The target is thioredoxin, with the sequence: MSKVVHYAGEDFQTETLVQNGVTLVDFFATWCGPCQMLGPVLDELSNSADYKIVKVDVDQANELAVQFGVRSVPTMVIFKDGQPVETLVGFMTQDEIDKKVQAYK

The starting nanobody, numbered sequentially along its chain, was: DVQLVESGGGLVHPGGSLRLSCAASGRTISTFVMGWFRQAPGKDREFVAAIGPRRGFTYYADSVQGRFTISRDNDKNSVYLQMNSLKPEDTAVYYCAAQTKPEDFTDPGNIDYWGRGTQVTVSS

Computed backbone of the complex, before any changes:
Amino acid sequence: MSKVVHYAGEDFQTETLVQNGVTLVDFFATWCGPCQMLGPVLDELSNSADYKIVKVDVDQANELAVQFGVRSVPTMVIFKDGQPVETLVGFMTQDEIDKKVQAYK
Amino acid sequence: DVQLVESGGGLVHPGGSLRLSCAASGRTISTFVMGWFRQAPGKDREFVAAIGPRRGFTYYADSVQGRFTISRDNDKNSVYLQMNSLKPEDTAVYYCAAQTKPEDFTDPGNIDYWGRGTQVTVSS
């Protein structure tokens, strides 16, 4: 069962999603093939990860994506205690993603 | 009810640059996913780049990442492809493509409108 949080525009920038600990935020678009391939990777990672995983649809929450300098999809941003600390552009494997995120725990 | 007309193709030497333009008429394209495909002789039409509606988030084929830049100008109802560091393997007819309903853009079957194409030839 996936523990990925799907950000909805009506939540109006719920910063509590990223304020404490480490959170991985995936910015994606429905028309983006690699974004679709990344979805199952993040679902599986969410079951074993000791950090939060959030997905943001850039076409529904474009102000949030722009706020964090996202210009292409897929792009993941690692947050630590509410601050963006690293940006990962493009598709990555589960092990590659986890290795990057664990560096900030 | 959308017509797409490409321009800007031509012959360039390896390492050179070209800027392709795609002018749309019939309907405003600001809400469409727009992009470019290319077709080399004897090969299938392949995805090059896509740009999303409104703010224009982008996605590129691995073979062109870092060398090509897609952009849009919604006031001019146009899409552009800046091609830098061109290689002989970039030689192809380049097609502008439009998708009204967001779906995997890399699949040509999901494209609603095609341009006529413009030839790009990279040769020494």

Every structure described here, and every gain, loss or lack of change in binding, was computed rather than measured.

The first candidate combined T58V in the nanobody's CDR2 with T106E in CDR3. T58 formed backbone-to-backbone hydrogen bonds with the target's R71 and V73, while T106 had no consistent contact. The modelled interaction got stronger, and this became the best design so far. V58 kept the backbone bonds and also rested against the target's S72, and E106 grazed the target's P34. Valine has threonine's branched shape and suits an extended backbone, but the gain could not be assigned to either substitution alone.

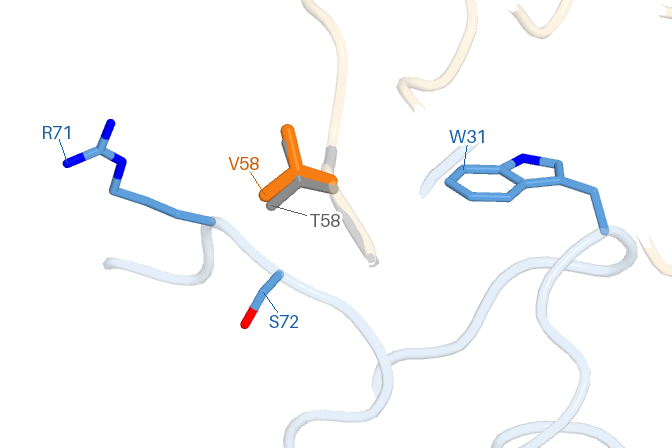
T58V beside target residues W31, R71 and S72, with the old side chain gray, the new one orange and the target blue. Each close-up shows one of several predicted models, with close polar atoms joined by dashes; the discussion ignores those that don't recur across predictions.

Next came V33E in CDR1 together with P102I in CDR3. Both original residues lay against the target's W31. The modelled interaction became much weaker, and the pair was dropped. No reliable binding pose emerged, so there were no new contacts to inspect. A charge beside the tryptophan ring or the loss of proline's rigidity could each have been responsible.

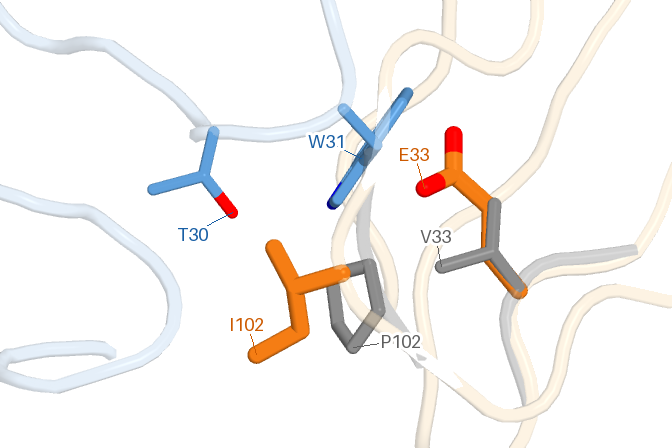
V33E and P102I, overlaid on the earlier design's pose, with target residues T30 and W31.

R55V replaced a CDR2 arginine that leaned on N62, in a target helix. This strengthened the modelled interaction and was carried forward. V55 still touched N62, and the nanobody's Y59 gained contact with the target's C32. A compact side chain may have covered this spot at less cost than a long, flexible, charged one.

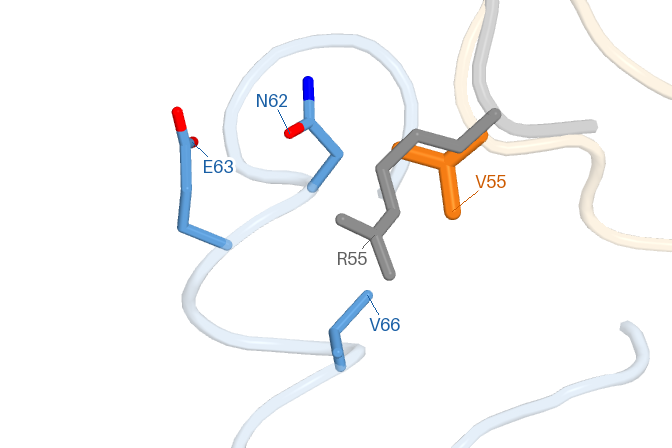
R55V with target residues N62, E63 and V66.

V58P altered the nanobody valine that touched the target's S72 and shared backbone hydrogen bonds with R71 and V73. The result was a far weaker modelled interaction, so valine stayed. P58 lay against R71, but the backbone bonds were gone. Proline has no amide hydrogen to donate and restricts the chain's shape, which probably prevented the pairing that both threonine and valine allowed.

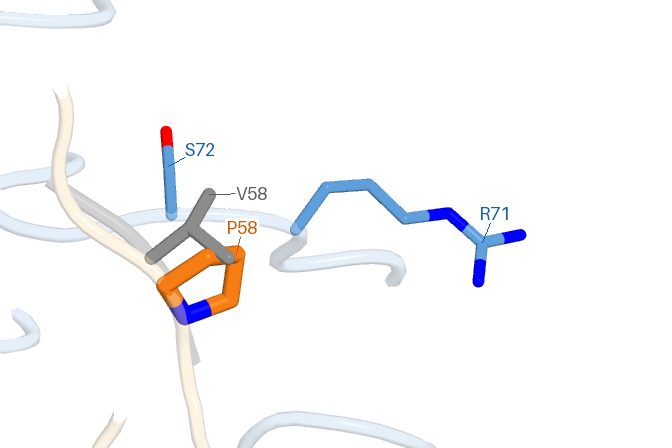
V58P with target residues R71 and S72.

Y59L changed the neighboring CDR2 tyrosine, which contacted the target's W31, C32, P34 and V73. With leucine the modelled interaction grew stronger, giving a new best design so far. L59 retained W31, C32 and P34 but gave up V73, and the nanobody's E106 now hydrogen-bonded to the backbone of the target's G33. The smaller side chain perhaps let the nanobody settle more comfortably against the target's W31–P34 stretch.

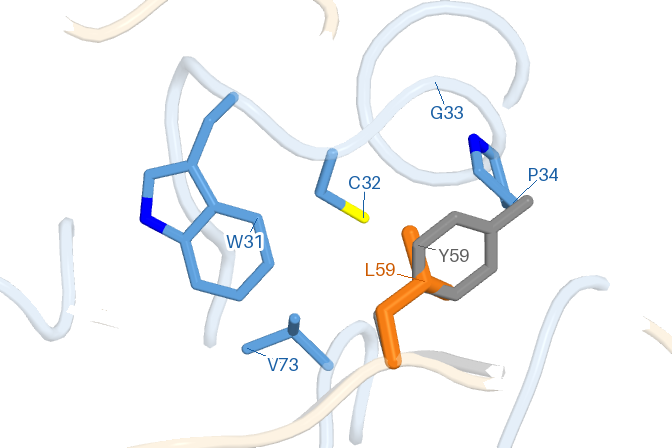
Y59L with target residues W31, C32, G33, P34 and V73.

G52V added a side chain to a CDR2 glycine that only brushed the target's W31. The modelled interaction weakened sharply, and the candidate was set aside. It had no dependable pose. Glycine's faint contact may have concealed a real need, either for empty space beside the tryptophan or for a backbone shape that other residues adopt poorly.

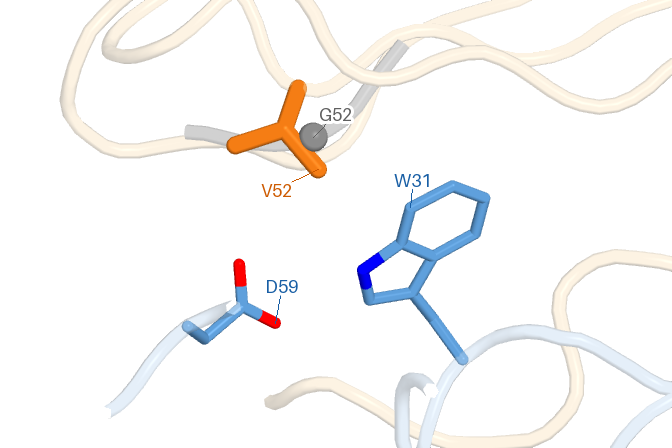
G52V with target residues W31 and D59.

The following candidate paired L59Y with E103I in CDR3. L59 sat against the target's W31, C32 and P34, and E103 skimmed T30 and W31. Together they made the modelled interaction weaker, and neither was kept. Y59 held only P34, while I103 remained as marginal as the glutamate. The nanobody's P102 gained a backbone hydrogen bond to the target's T30, but E106 lost its bond to G33. This agreed with the earlier preference for leucine over tyrosine, although E103I may have contributed.

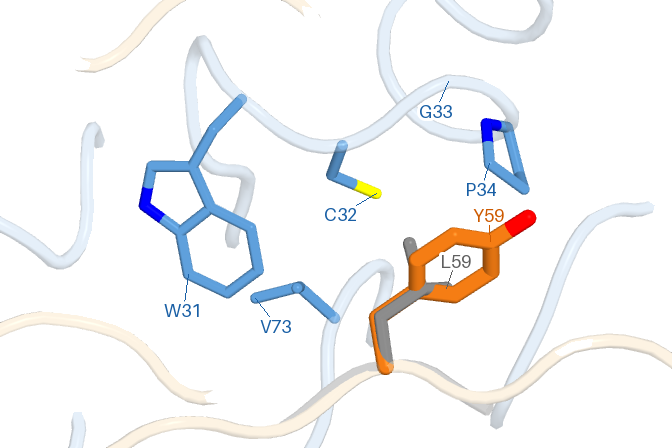
L59Y with target residues W31, C32, G33, P34 and V73.

R54F exchanged a CDR2 arginine that had no lasting contact with the target. The modelled interaction was essentially unchanged, and the best design so far stood. F54 found no stable partner either, which likely explained why so different a side chain mattered so little.

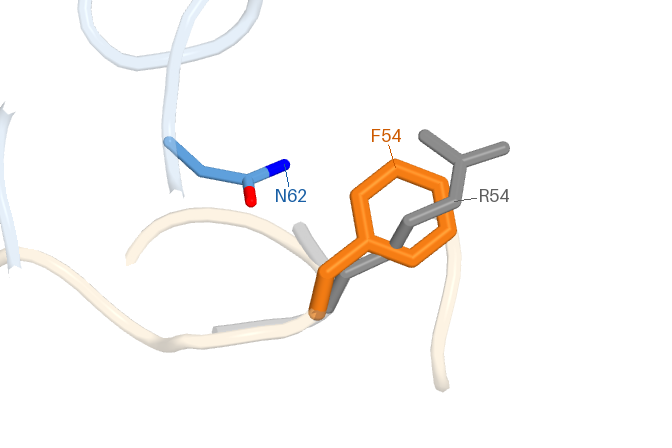
R54F with target residue N62.

F57S removed a CDR2 aromatic ring that spread across the target's V58, N62, A65, V70 and R71. The modelled interaction stayed about as strong, and the substitution was not adopted. S57 made only glancing contacts with the target's W31, V58, V70, R71 and V73. Elsewhere, the nanobody's F105 came to rest on W31, and V55 lost touch with N62. The contacts did not clearly explain this tolerance, but they showed that a broadly touching residue need not be indispensable in the model.

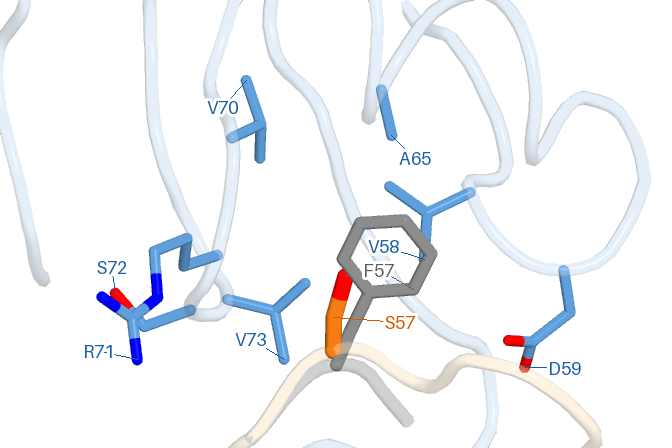
F57S with target residues V58, D59, A65, V70, R71, S72 and V73.

G52R put a long, positively charged side chain on the nanobody glycine at the edge of the target's W31. A much weaker modelled interaction followed, so glycine remained. R52 pressed against W31 and the target's D59, forming a salt bridge with the latter, and the nanobody's F57 also reached W31. However, the nanobody's P53 lost its contact with D59. As with valine, adding a side chain seemed to disturb the loop's fit, and an attractive charge pair did not compensate.

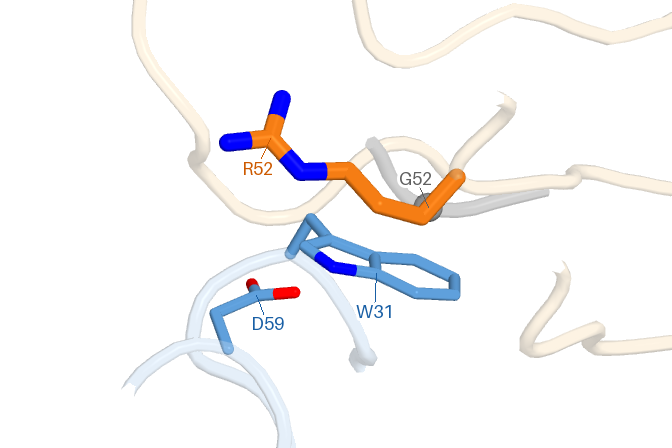
G52R with target residues W31 and D59.

V33F enlarged the CDR1 valine that lay against the target's W31. The modelled interaction fell off steeply, and the candidate was discarded. F33 still touched W31, but the nanobody's P102 no longer did, and P53 came away from the target's D59. New contacts, from the nanobody's V55 to the target's V66 and from the P102 backbone to T30, did not make up the difference. The larger ring probably crowded the residues around the tryptophan.

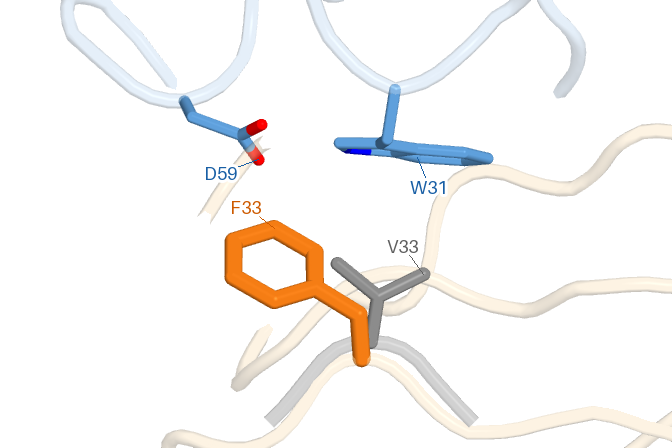
V33F with target residues W31 and D59.

V33F was then combined with I51V in CDR2. The original V33 rested on the target's W31, which I51 touched only lightly. This candidate's modelled interaction was also far weaker than that of the best design so far, and it went no further. F33 contacted W31, V51 had no regular contact, and the nanobody's P53 again lost the target's D59. Trimming residue 51 evidently did not relieve the apparent crowding.

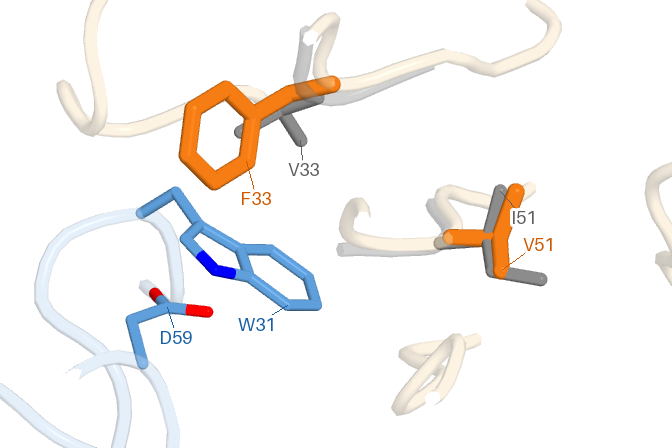
V33F and I51V with target residues W31 and D59.

V55R and V58T together restored the starting residues at those CDR2 positions. V55 touched the target's N62, while the nanobody's V58 touched S72 and paired with the backbone of R71 and V73. The modelled interaction got weaker, so both valines stayed. R55 contacted N62 and hydrogen-bonded to it, and T58 kept the backbone pairing without the S72 contact. The nanobody's F57 traded the target's N62 for V73, and E106 lost its bond to G33. Since R55V had helped on its own, the returning arginine was a plausible cause, though threonine's share was unresolved.

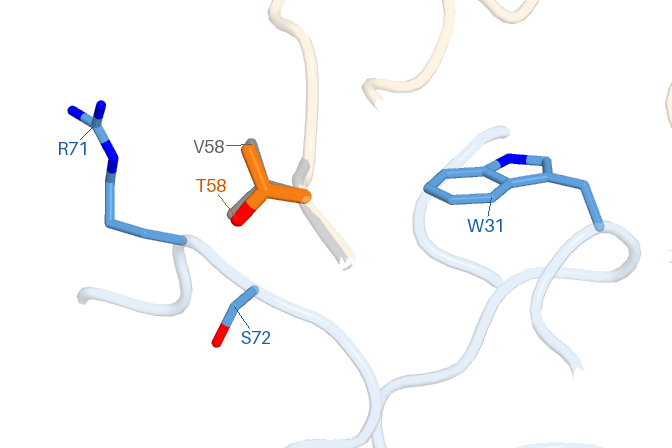
V58T with target residues W31, R71 and S72.

F105Y added a hydroxyl to a CDR3 phenylalanine whose backbone hydrogen-bonded to the backbone of the target's W31. It made no appreciable difference to the modelled interaction and was not retained. Y105 preserved the bond and also lay against W31. A contact made through the main chain was presumably indifferent to so modest a side-chain change.

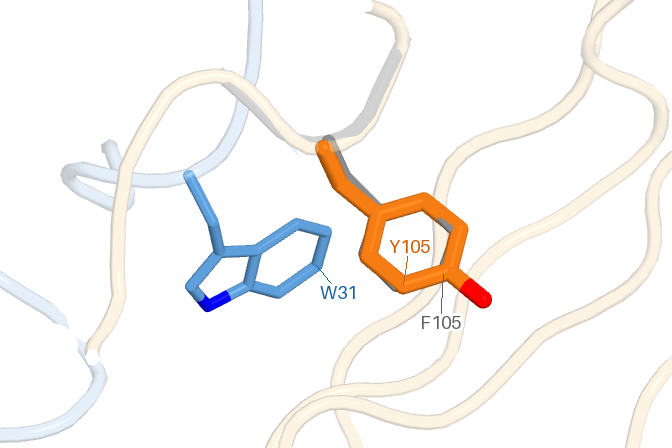
F105Y with target residue W31.

Another candidate joined V33M with E106F. The nanobody's V33 sat against the target's W31, and E106 hydrogen-bonded to the backbone of G33. The modelled interaction was greatly weakened, and both substitutions were left behind. No trustworthy pose was obtained. Methionine may have crowded W31 as phenylalanine seemed to, but this candidate could not separate that from the loss of the glutamate.

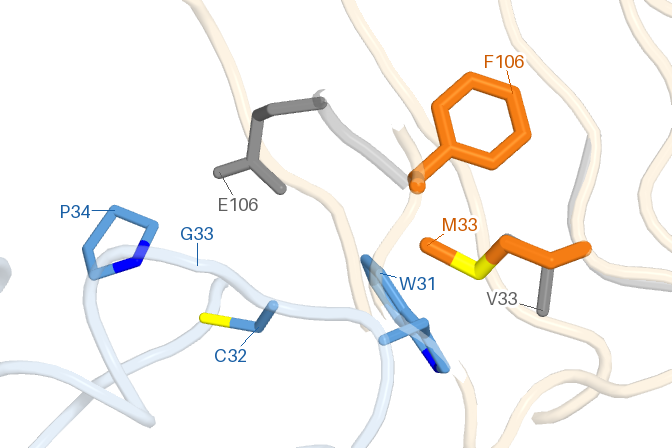
V33M and E106F, overlaid on the earlier design's pose, with target residues W31, C32, G33 and P34.

G52N tried a fairly small polar residue in place of the nanobody glycine that grazed the target's W31. The modelled interaction came out much weaker, and glycine was kept. N52 contacted W31 and hydrogen-bonded to the target's D59, and the nanobody's R54 bonded to the D59 backbone, but P53 lost its contact there. Nonpolar, charged and polar replacements had now all fared badly, pointing to space or backbone geometry as the likely constraint.

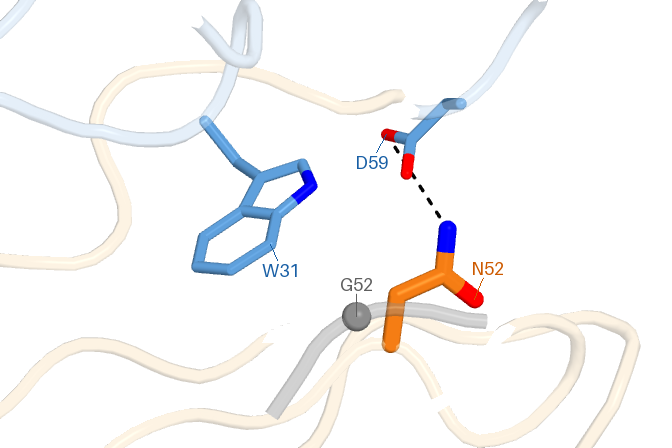
G52N with target residues W31 and D59.

L59N made a polar residue of the nanobody leucine that covered the target's W31, C32 and P34. The modelled interaction held roughly level, and leucine stayed. N59 kept W31 and P34 and hydrogen-bonded to the backbone of the target's V73. The nanobody's D104 and F105 gained contacts with the target's Q36 and W31, respectively, while E106 lost its bond to G33. Since asparagine and leucine are both smaller than tyrosine, size seemed to matter more here than hydrophobicity.

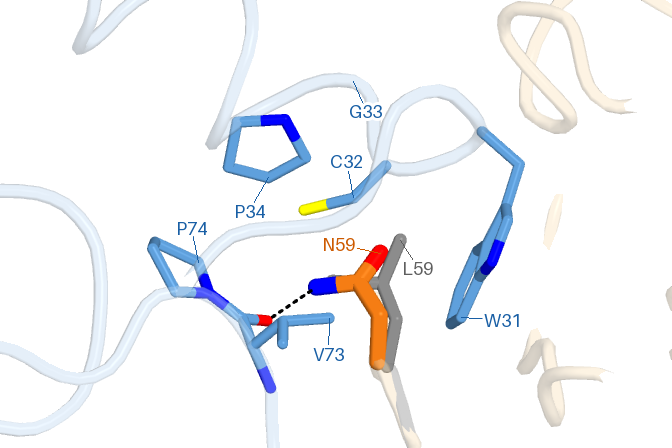
L59N with target residues W31, C32, G33, P34, V73 and P74.

G56R replaced another CDR2 glycine, one in faint contact with the target's R71. This weakened the modelled interaction severely and was rejected. R56 still only skimmed R71, and the nanobody's L59 lost contact with the target's W31. These small shifts hardly explained so large an effect. The loop may have needed glycine to turn, or the two positive charges may have repelled each other.

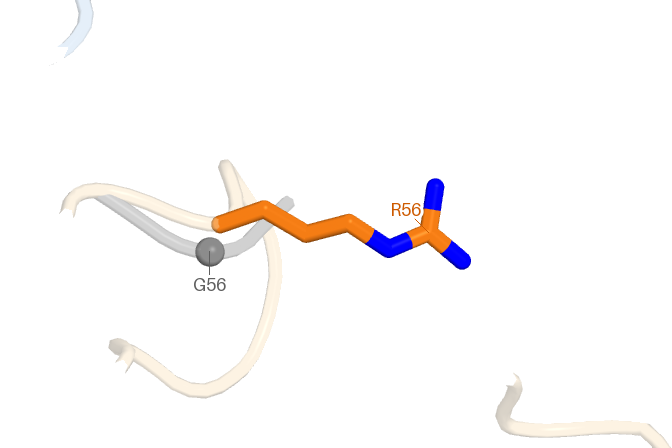
G56R, with no target residue close enough to be drawn.

V58T was also tried with E106F. The nanobody's V58 touched the target's S72 and paired with the R71 and V73 backbone, while E106 bonded to G33. The modelled interaction was little changed, so the best design so far remained. T58 kept the pairing and added a hydrogen bond to the R71 backbone. F106 took over from F105 in bonding to the W31 backbone, and the nanobody's P102 exchanged its W31 contact for a backbone bond to T30. Barring compensation between the substitutions, neither V58 nor E106 was essential, which made V33M the likelier cause of the earlier loss with E106F.

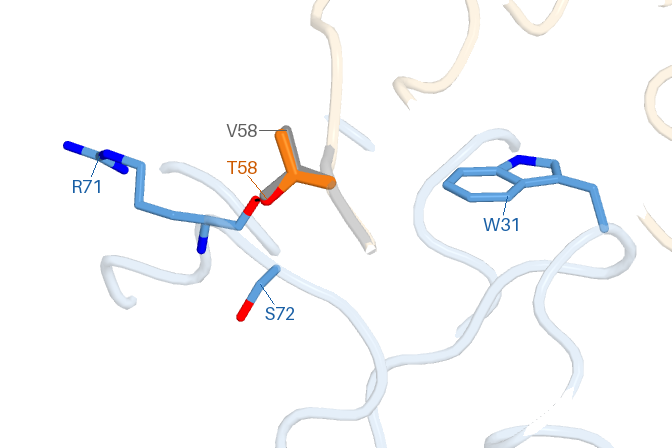
V58T with target residues W31, R71 and S72.

The best design overall carried R55V, T58V, Y59L and T106E. Its modelled interaction was far stronger than the starting nanobody's, and its interface was confidently predicted.

Its sequence was: DVQLVESGGGLVHPGGSLRLSCAASGRTISTFVMGWFRQAPGKDREFVAAIGPRVGFVLYADSVQGRFTISRDNDKNSVYLQMNSLKPEDTAVYYCAAQTKPEDFEDPGNIDYWGRGTQVTVSS

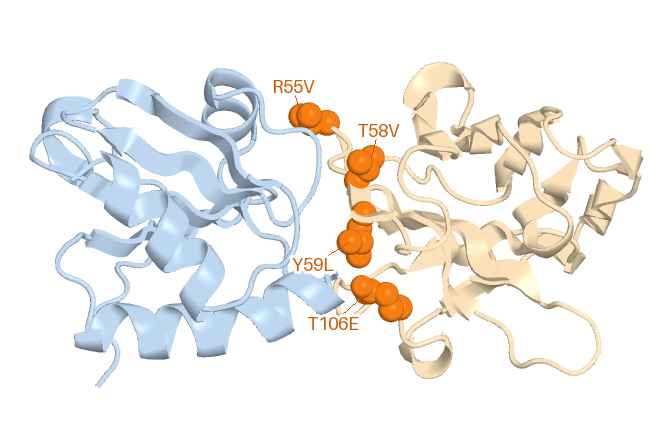
The whole final complex, with the target pale blue, the nanobody pale orange and side chains that differ from the start as orange spheres.

Against thioredoxin, the predictions favor a close, uncrowded fit around the target's W31. The nanobody's V33, A50, L59 and P102 surrounded that residue, and the F105 backbone bonded to it. They favor small, nonpolar valine at nanobody position 33, glycine at 52 and a medium-sized residue such as leucine or asparagine at 59. Nanobody position 58 needs a backbone able to pair with the target's R71 and V73, which valine and threonine both supplied. At 55, compact valine was preferred to arginine beside the target's N62. Nanobody positions 54, 57, 105 and apparently 106 tolerated the replacements tried without improving.

The predictions argue against bulk at nanobody position 33, any side chain at 52, arginine at 56 and proline at 58. Every candidate whose pose lost the contact between the nanobody's P53 and the target's D59 had a much weaker modelled interaction, even when it gained a salt bridge or hydrogen bonds. They therefore favor preserving the fit of CDR2 over adding polar contacts that disturb it.